# Side-chain preferences of a minibinder against an ECF sigma factor

The binder covered a helical surface of an actinomycete RNA polymerase sigma-70 factor of the ECF subfamily, where aromatic and aliphatic side chains lay among charged ones. It was a 63-residue minibinder that presented two helices to this surface. All structures and outcomes described here are computational predictions, and none comes from a binding experiment.

Target sequence: MEESEAWQQALRGDGEAFGHVFDQHSDRVYRHACRLVDSRSDAEDVTAAAFLELWRLRRRVRLVNGSVLPWLLVTASNVARNQRRATRRYRALLDRLPRSPESIQPDDGISEDLLEGLRSLSTPDLHLLCLVVLEGYQVAEAAELLGLSATAARSRLHRARARVREVAHATQVAIEEGS

Starting binder sequence: MKERRRFRFFFRMWRNVLEMYFEMLSTSDPEIKKKLYEEYLDLKELLIALIDREEERIAFERR

Structure prediction before any mutation:
Amino acid sequence: MEESEAWQQALRGDGEAFGHVFDQHSDRVYRHACRLVDSRSDAEDVTAAAFLELWRLRRRVRLVNGSVLPWLLVTASNVARNQRRATRRYRALLDRLPRSPESIQPDDGISEDLLEGLRSLSTPDLHLLCLVVLEGYQVAEAAELLGLSATAARSRLHRARARVREVAHATQVAIEEGS
Amino acid sequence: MKERRRFRFFFRMWRNVLEMYFEMLSTSDPEIKKKLYEEYLDLKELLIALIDREEERIAFERR
């Protein structure tokens, strides 16, 4: 079943058809979430929340090239930022208790410098960089989704790339100078 | 392996839906409470459909 057909059936309330949409995109949304949060457990939470939001808001979702994936990626970024704030508050409470939190190990080639750069961006700049640079969407497609003119999107993307390089360079220098 | 990851996603979705249910219980405004309950029921039915679909897939693949 093509994604656009499954999505039309899901818009009418068909949970089985939504299952096809979930199957098509869940792994990619999960990998995206892993770029933005500190643990696989948090990335699983972000992924789950993004798909629930997709279902809840389905009539307001705008497709790009017949796909909901760009919307899911934007939504996952928003959820991740909100979850990180809630998680820090929760972790601060847990730090008063005597126990050892389990840490997550990096499992692919995404550099810590890139992750820090992504985390430092404003939300609109993060969406734009993720859609265009990391996921390969056309700037015009990303601009339309984000409510920007193509000219504004190109200008913002240029600055976002420069900022990520600047943050990545500063982080690398700090690592080389010490812990 | 993929089956365990999908199950973890469904478990996380159930957690989110239950949190909405508890938010509904703690809300005193009757209009907001009603909207949260309707949203909860809609999401619960989606999750049941997704789980049933996954159980049917597992049963078919094991034949």

The binder's first helix lay against target F22, A48 and L52, with basic side chains reaching target D27, E44 and D45. Its second helix ran from target W55 past F18 toward E16 and D23. Every mutation was made in the binder, and each mutant was compared with the reference, meaning the best design up to that point.

## 1. M13F and R53D

With M13F and R53D together, the modelled interface deteriorated. Binder M13 had nestled among target F22, A48, F51 and L52, while binder R53 had formed salt bridges with target E16 and D23. The mutant could not be placed with confidence, so its contacts were unknown. A rigid ring may have crowded the methionine's site, and aspartate may have been repelled by the two acids, but the effects could not be separated.

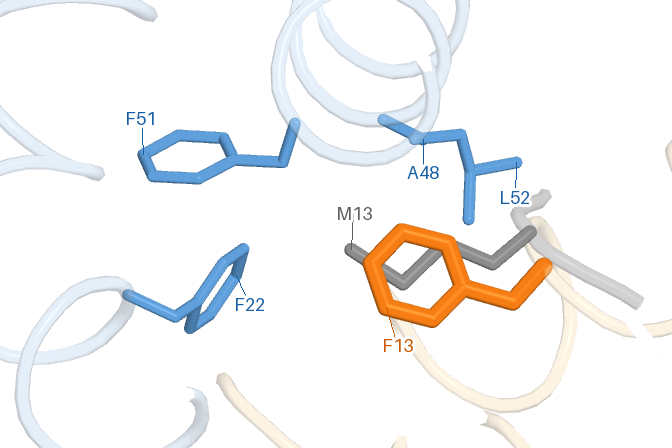
M13F is shown with target F22, A48, F51 and L52, with the old side chain in gray, the new one in orange and target residues in blue. Throughout, dashed lines are the polar contacts of just the one model drawn; the description keeps to bonds found in a majority of the models.

## 2. L46E and A49L

The modelled interface deteriorated sharply with L46E and A49L, and no reliable binding geometry emerged. Binder L46 had rested on target G15, F18 and W55, and binder A49 on G15. Burying a carboxylate between aromatic rings is generally costly, which made L46E a plausible cause, although the longer leucine at 49 may also have fitted poorly.

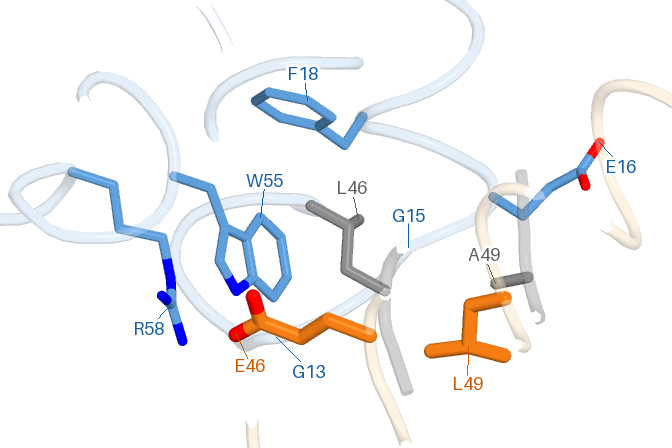
L46E and A49L are overlaid on the earlier design's pose, near target G15, F18 and W55.

## 3. R12K

R12K improved the modelled interface and became the reference. The binder's arginine had hydrogen-bonded to target S41 and formed salt bridges with E44 and D45. In a shifted pose, lysine kept the hydrogen bond, the D45 bridge and its packing against both acids, but gave up the E44 bridge. The contacts alone did not explain the gain, though the smaller charged group may have let the helix settle more favorably.

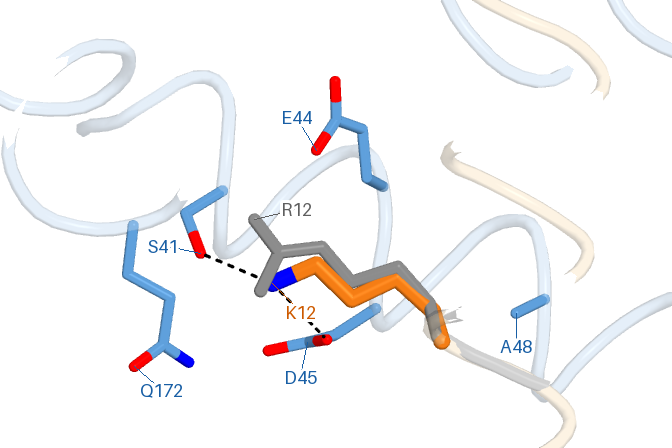
R12K is shown with target S41, E44 and D45, with the old binder superposed on the new pose.

## 4. L50D and I58Q

Combining L50D with I58Q caused a large deterioration in the modelled interface and left the binder's position uncertain. Binder L50 had packed against target F18, whereas binder I58 had made no persistent contact. A charge in place of the leucine seemed the likelier problem, since aspartate is a poor partner for a phenyl ring and also forms helices less readily.

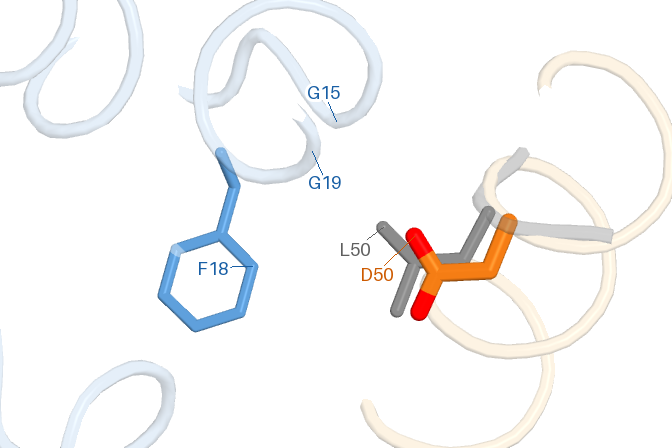
L50D is overlaid on the earlier design's pose, beside target G15, F18 and G19.

## 5. R4Y and Y40M

The mutant carrying R4Y and Y40M showed a deterioration of the modelled interface. Neither position touched the target consistently, before or after. The pose nevertheless moved: binder M13 gained contact with target F51, and binder R57 lost its salt bridge to target D23. Any effect was therefore probably indirect.

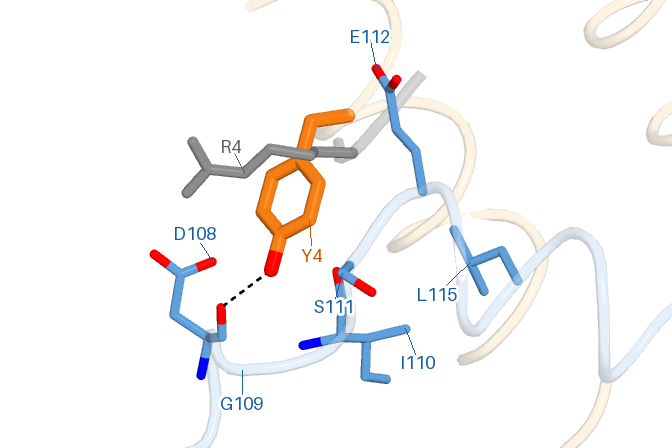
R4Y is shown with target residues D108 to E112 and L115.

## 6. F9N and K12H

After F9N and K12H, the modelled interface deteriorated markedly. Binder F9 had spanned target F22, S26, Y30, E44 and T47; in the displaced pose, asparagine reached only F22. Histidine at 12 stayed against target S41, E44 and D45 and hydrogen-bonded to E44, but lacked the lysine's D45 salt bridge and S41 hydrogen bond. The loss of nonpolar packing and the loss of positive charge could both have contributed.

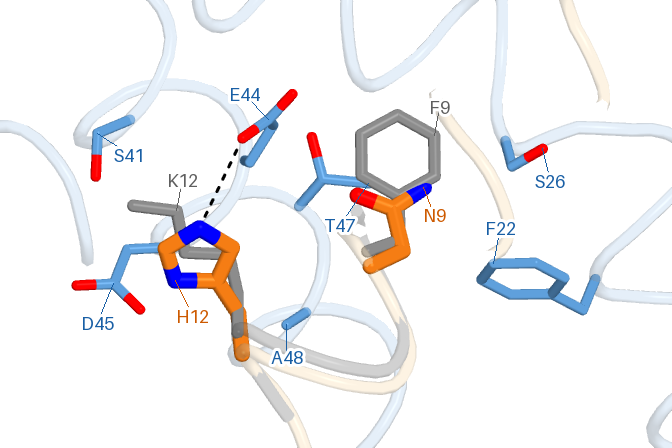
F9N and K12H are shown with target F22, S26, S41, E44, D45 and T47.

## 7. F22N and E56R

The modelled interface improved with F22N and E56R, and both mutations were carried forward. Binder position 22 made no lasting contact as either residue. Binder E56 had made none either, but the arginine replacing it formed a salt bridge with target E16 as the pose shifted. Exchanging an acid for a base near this acidic patch offered the simplest explanation, though neither mutation was tested alone.

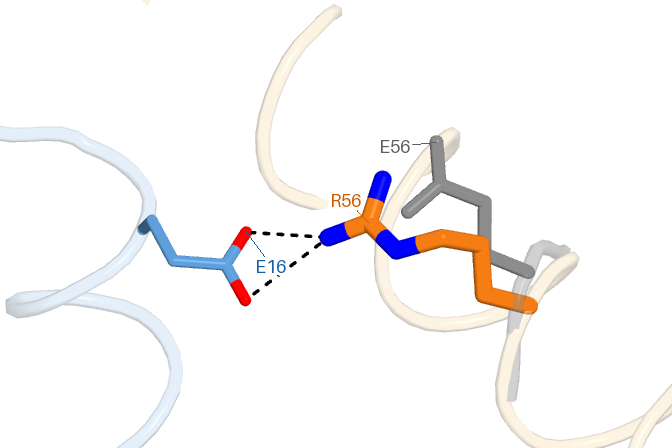
Binder mutation E56R is shown with target E16.

## 8. M1N and D42S

M1N and D42S left the modelled interface essentially unchanged and were not retained. The binder's first residue had no regular contact in either form. Binder D42 had packed against and hydrogen-bonded to target W55, and had formed a salt bridge with target R58. Serine preserved only the hydrogen bond, suggesting that the other two interactions were dispensable here.

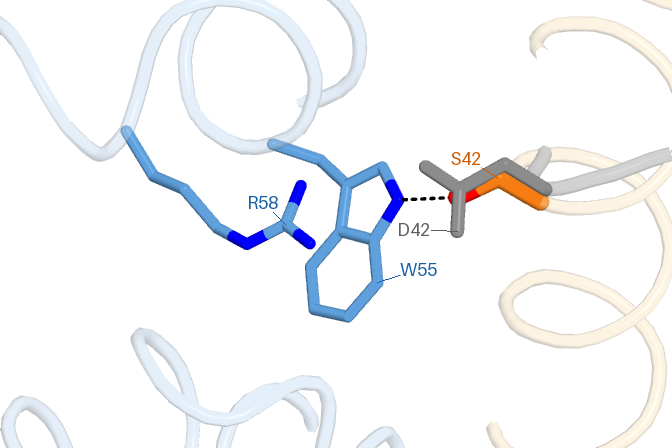
D42S is shown with target W55 and R58.

## 9. L43I and R56I

A large deterioration of the modelled interface followed L43I and R56I. Binder L43 had contacted target W55 and target R56, but isoleucine, which branches closer to the backbone, reached only the arginine. Isoleucine at binder position 56 removed the salt bridge to target E16, and binder R53 lost its hydrogen bond to the backbone of target G19. Both ends of the second helix's contact surface were thus altered, and either could have mattered.

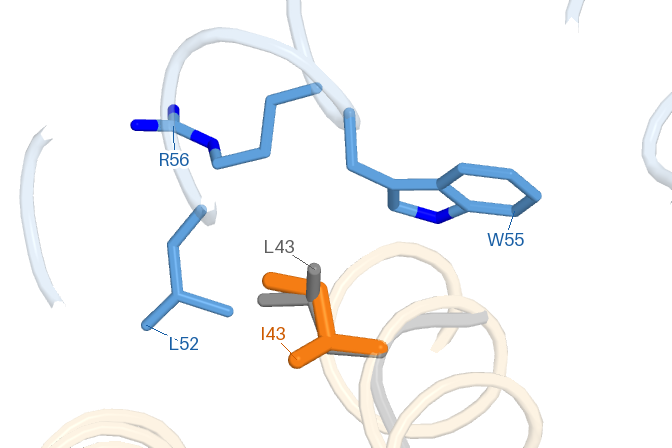
L43I is shown with target L52, W55 and R56.

## 10. L43Y and L46A

With L43Y and L46A, the modelled interface deteriorated severely. Tyrosine at 43 packed against target L52 and R56 and hydrogen-bonded to the latter, but lost the leucine's contact with target W55. Alanine at 46 still touched W55 but no longer reached target F18. Elsewhere, binder D42 and L50 gained contacts, while binder R53 lost its hydrogen bond to target H20. The new interactions apparently could not replace the leucines' fit against the two aromatic rings.

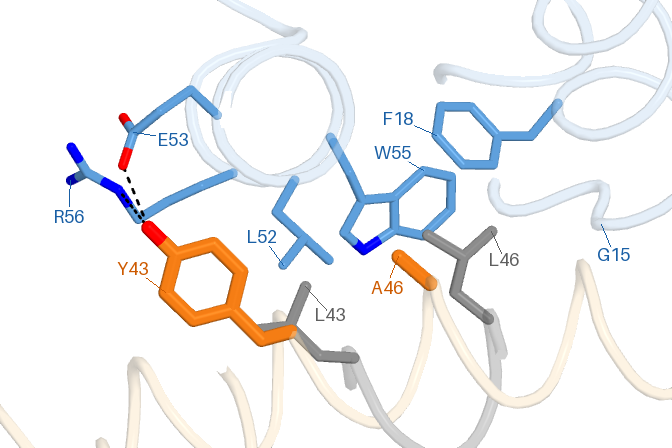
L43Y and L46A are shown with target F18, L52, W55 and R56.

## 11. F9I and A49V

F9I and A49V improved the modelled interface, and this mutant became the reference. Isoleucine at 9 kept the phenylalanine's contacts with target F22, E44 and T47, gave up S26 and Y30, and added A48. Valine at 49 extended the alanine's contact with target G15 to include E16. Binder R5 gained packing against target E44, while binder R53 lost packing against E16. The gain could not be assigned to either mutation, but position 9 evidently needed no aromatic ring. Together with the asparagine mutant, this pointed to a preference for nonpolar bulk.

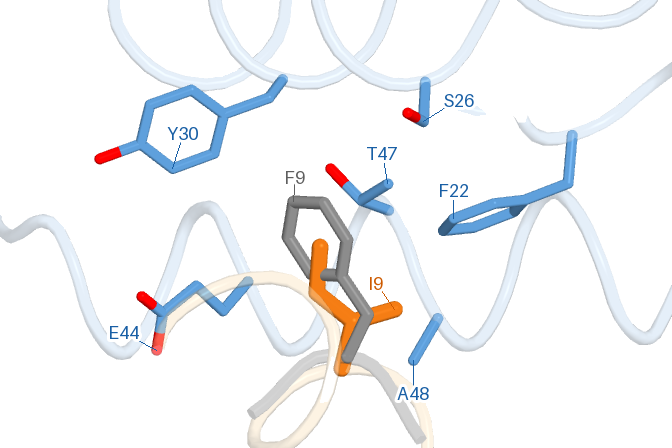
F9I is shown with target F22, S26, Y30, E44, T47 and A48.

## 12. E39L and R57Q

The modelled interface deteriorated on introducing E39L and R57Q. Binder E39 had both packed against target R56 and paired with its charge. Leucine retained only the packing, and binder L43 also lost contact with that arginine. Binder R57 no longer had a stable partner in the reference, and glutamine found none, so the missing salt bridge at 39 was the more apparent cause.

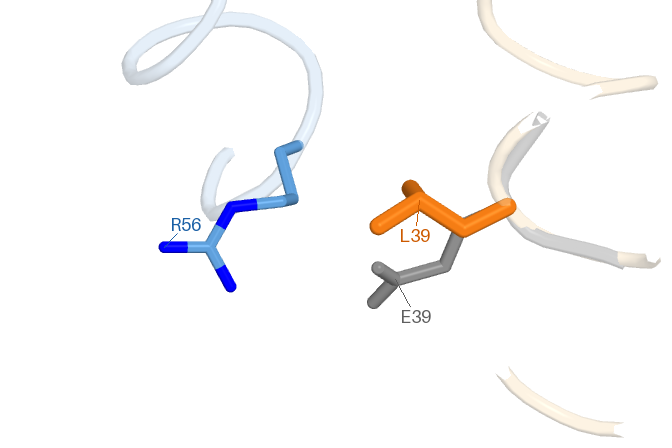
E39L is shown with target R56.

## 13. R53N

R53N alone made the modelled interface deteriorate. Binder R53 had bridged target E16 and D23, lain across G19 and H20, and hydrogen-bonded to H20 and the G19 backbone. Asparagine merely grazed E16. This single mutation established the arginine's importance and suggested that its reach and charge were both useful, consistent with the earlier aspartate mutant.

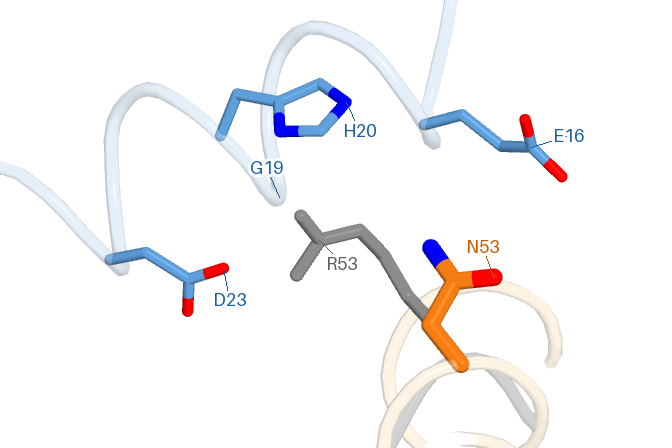
R53N is shown with target E16, G19, H20 and D23.

## 14. L46F and L50M

Under L46F and L50M, the modelled interface deteriorated. Phenylalanine at 46 kept the leucine's contacts with target F18 and W55 and added L52. Methionine at 50 kept target F18 and added G19 and F22, while binder R53 regained packing against target E16. These wider contacts did not account for the result; the new side chains may simply have matched the surface's shape less well.

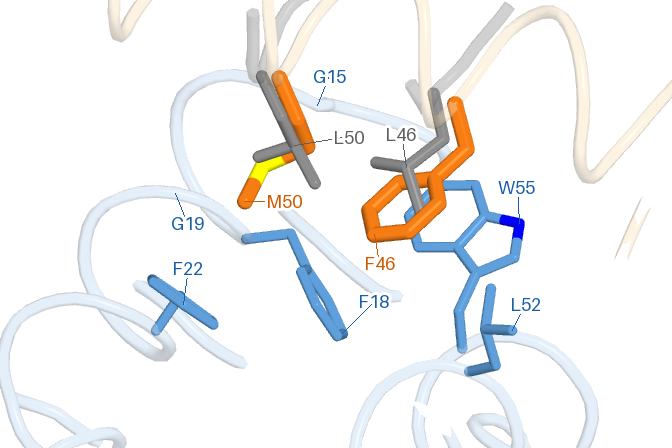
L46F and L50M are shown with target F18, G19, F22, L52 and W55.

## 15. K2R and N16I

The modelled interface held roughly steady with K2R and N16I, so the reference stood. Arginine at 2 maintained the lysine's salt bridge to target D27. Isoleucine at 16 broadened the asparagine's contact with target L52 to include A48 and A49. Binder R53 gained packing against target E16, but binder M13 lost target F51, so gains and losses may have cancelled.

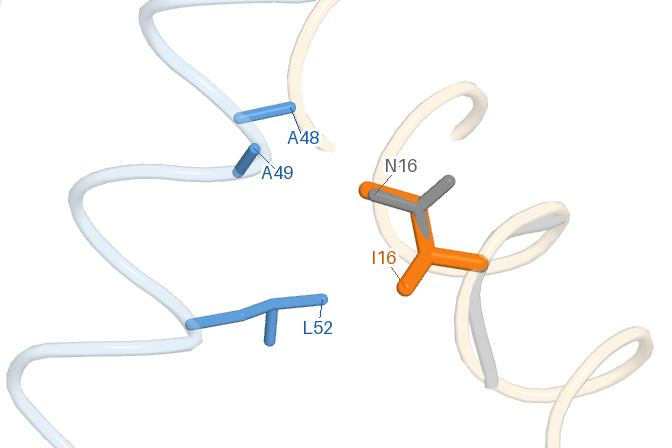
N16I is shown with target A48, A49 and L52.

## 16. K2R

On its own, K2R made no appreciable difference to the modelled interface and was not kept. Either base formed the salt bridge with target D27. This also implied that N16I had been close to neutral in the preceding mutant.

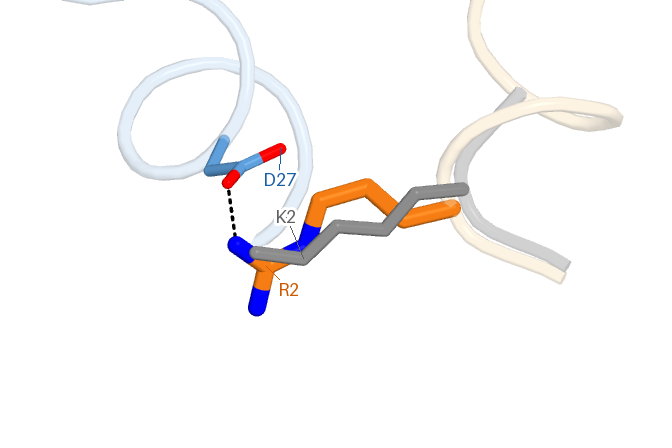
K2R is shown with target D27.

## The final design and the target's preferences

The best design was the eleventh mutant, carrying F9I, R12K, F22N, A49V and E56R. Its modelled interface was confidently predicted and greatly improved over the start.

Final binder sequence: MKERRRFRIFFKMWRNVLEMYNEMLSTSDPEIKKKLYEEYLDLKELLIVLIDREERRIAFERR

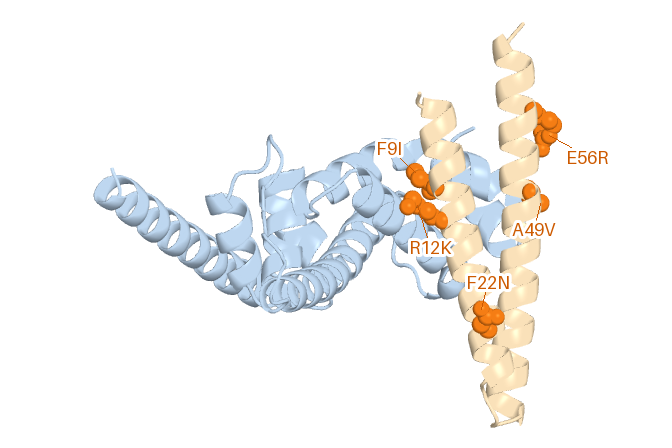
The final complex is shown with the target in pale blue, the binder in pale orange and the side chains that differ from the start as orange spheres.

The predictions favored a nonpolar core with side chains of moderate size. On the binder's first helix, this meant isoleucine at 9 and methionine at 13 against target F22 and A48. On the second, it meant leucines at 43, 46 and 50 along target W55 and F18, with valine at 49 over G15. These preferences were inferred from paired mutations.

Around that core, the predictions favored complementary charges. The firmest evidence supported binder K12 beside target D45 and binder R53 between target E16 and D23. Paired mutations also supported binder R56 near target E16 and binder E39 opposite target R56. Binder positions 2, 16 and 42 tolerated the substitutions tried.

The predictions argued against placing polar or acidic residues in the core, replacing its leucines with either smaller or larger side chains, and removing the long base at 53. Additional contacts did not by themselves improve predicted binding, which appeared to depend more on matching the shape and charge of this surface.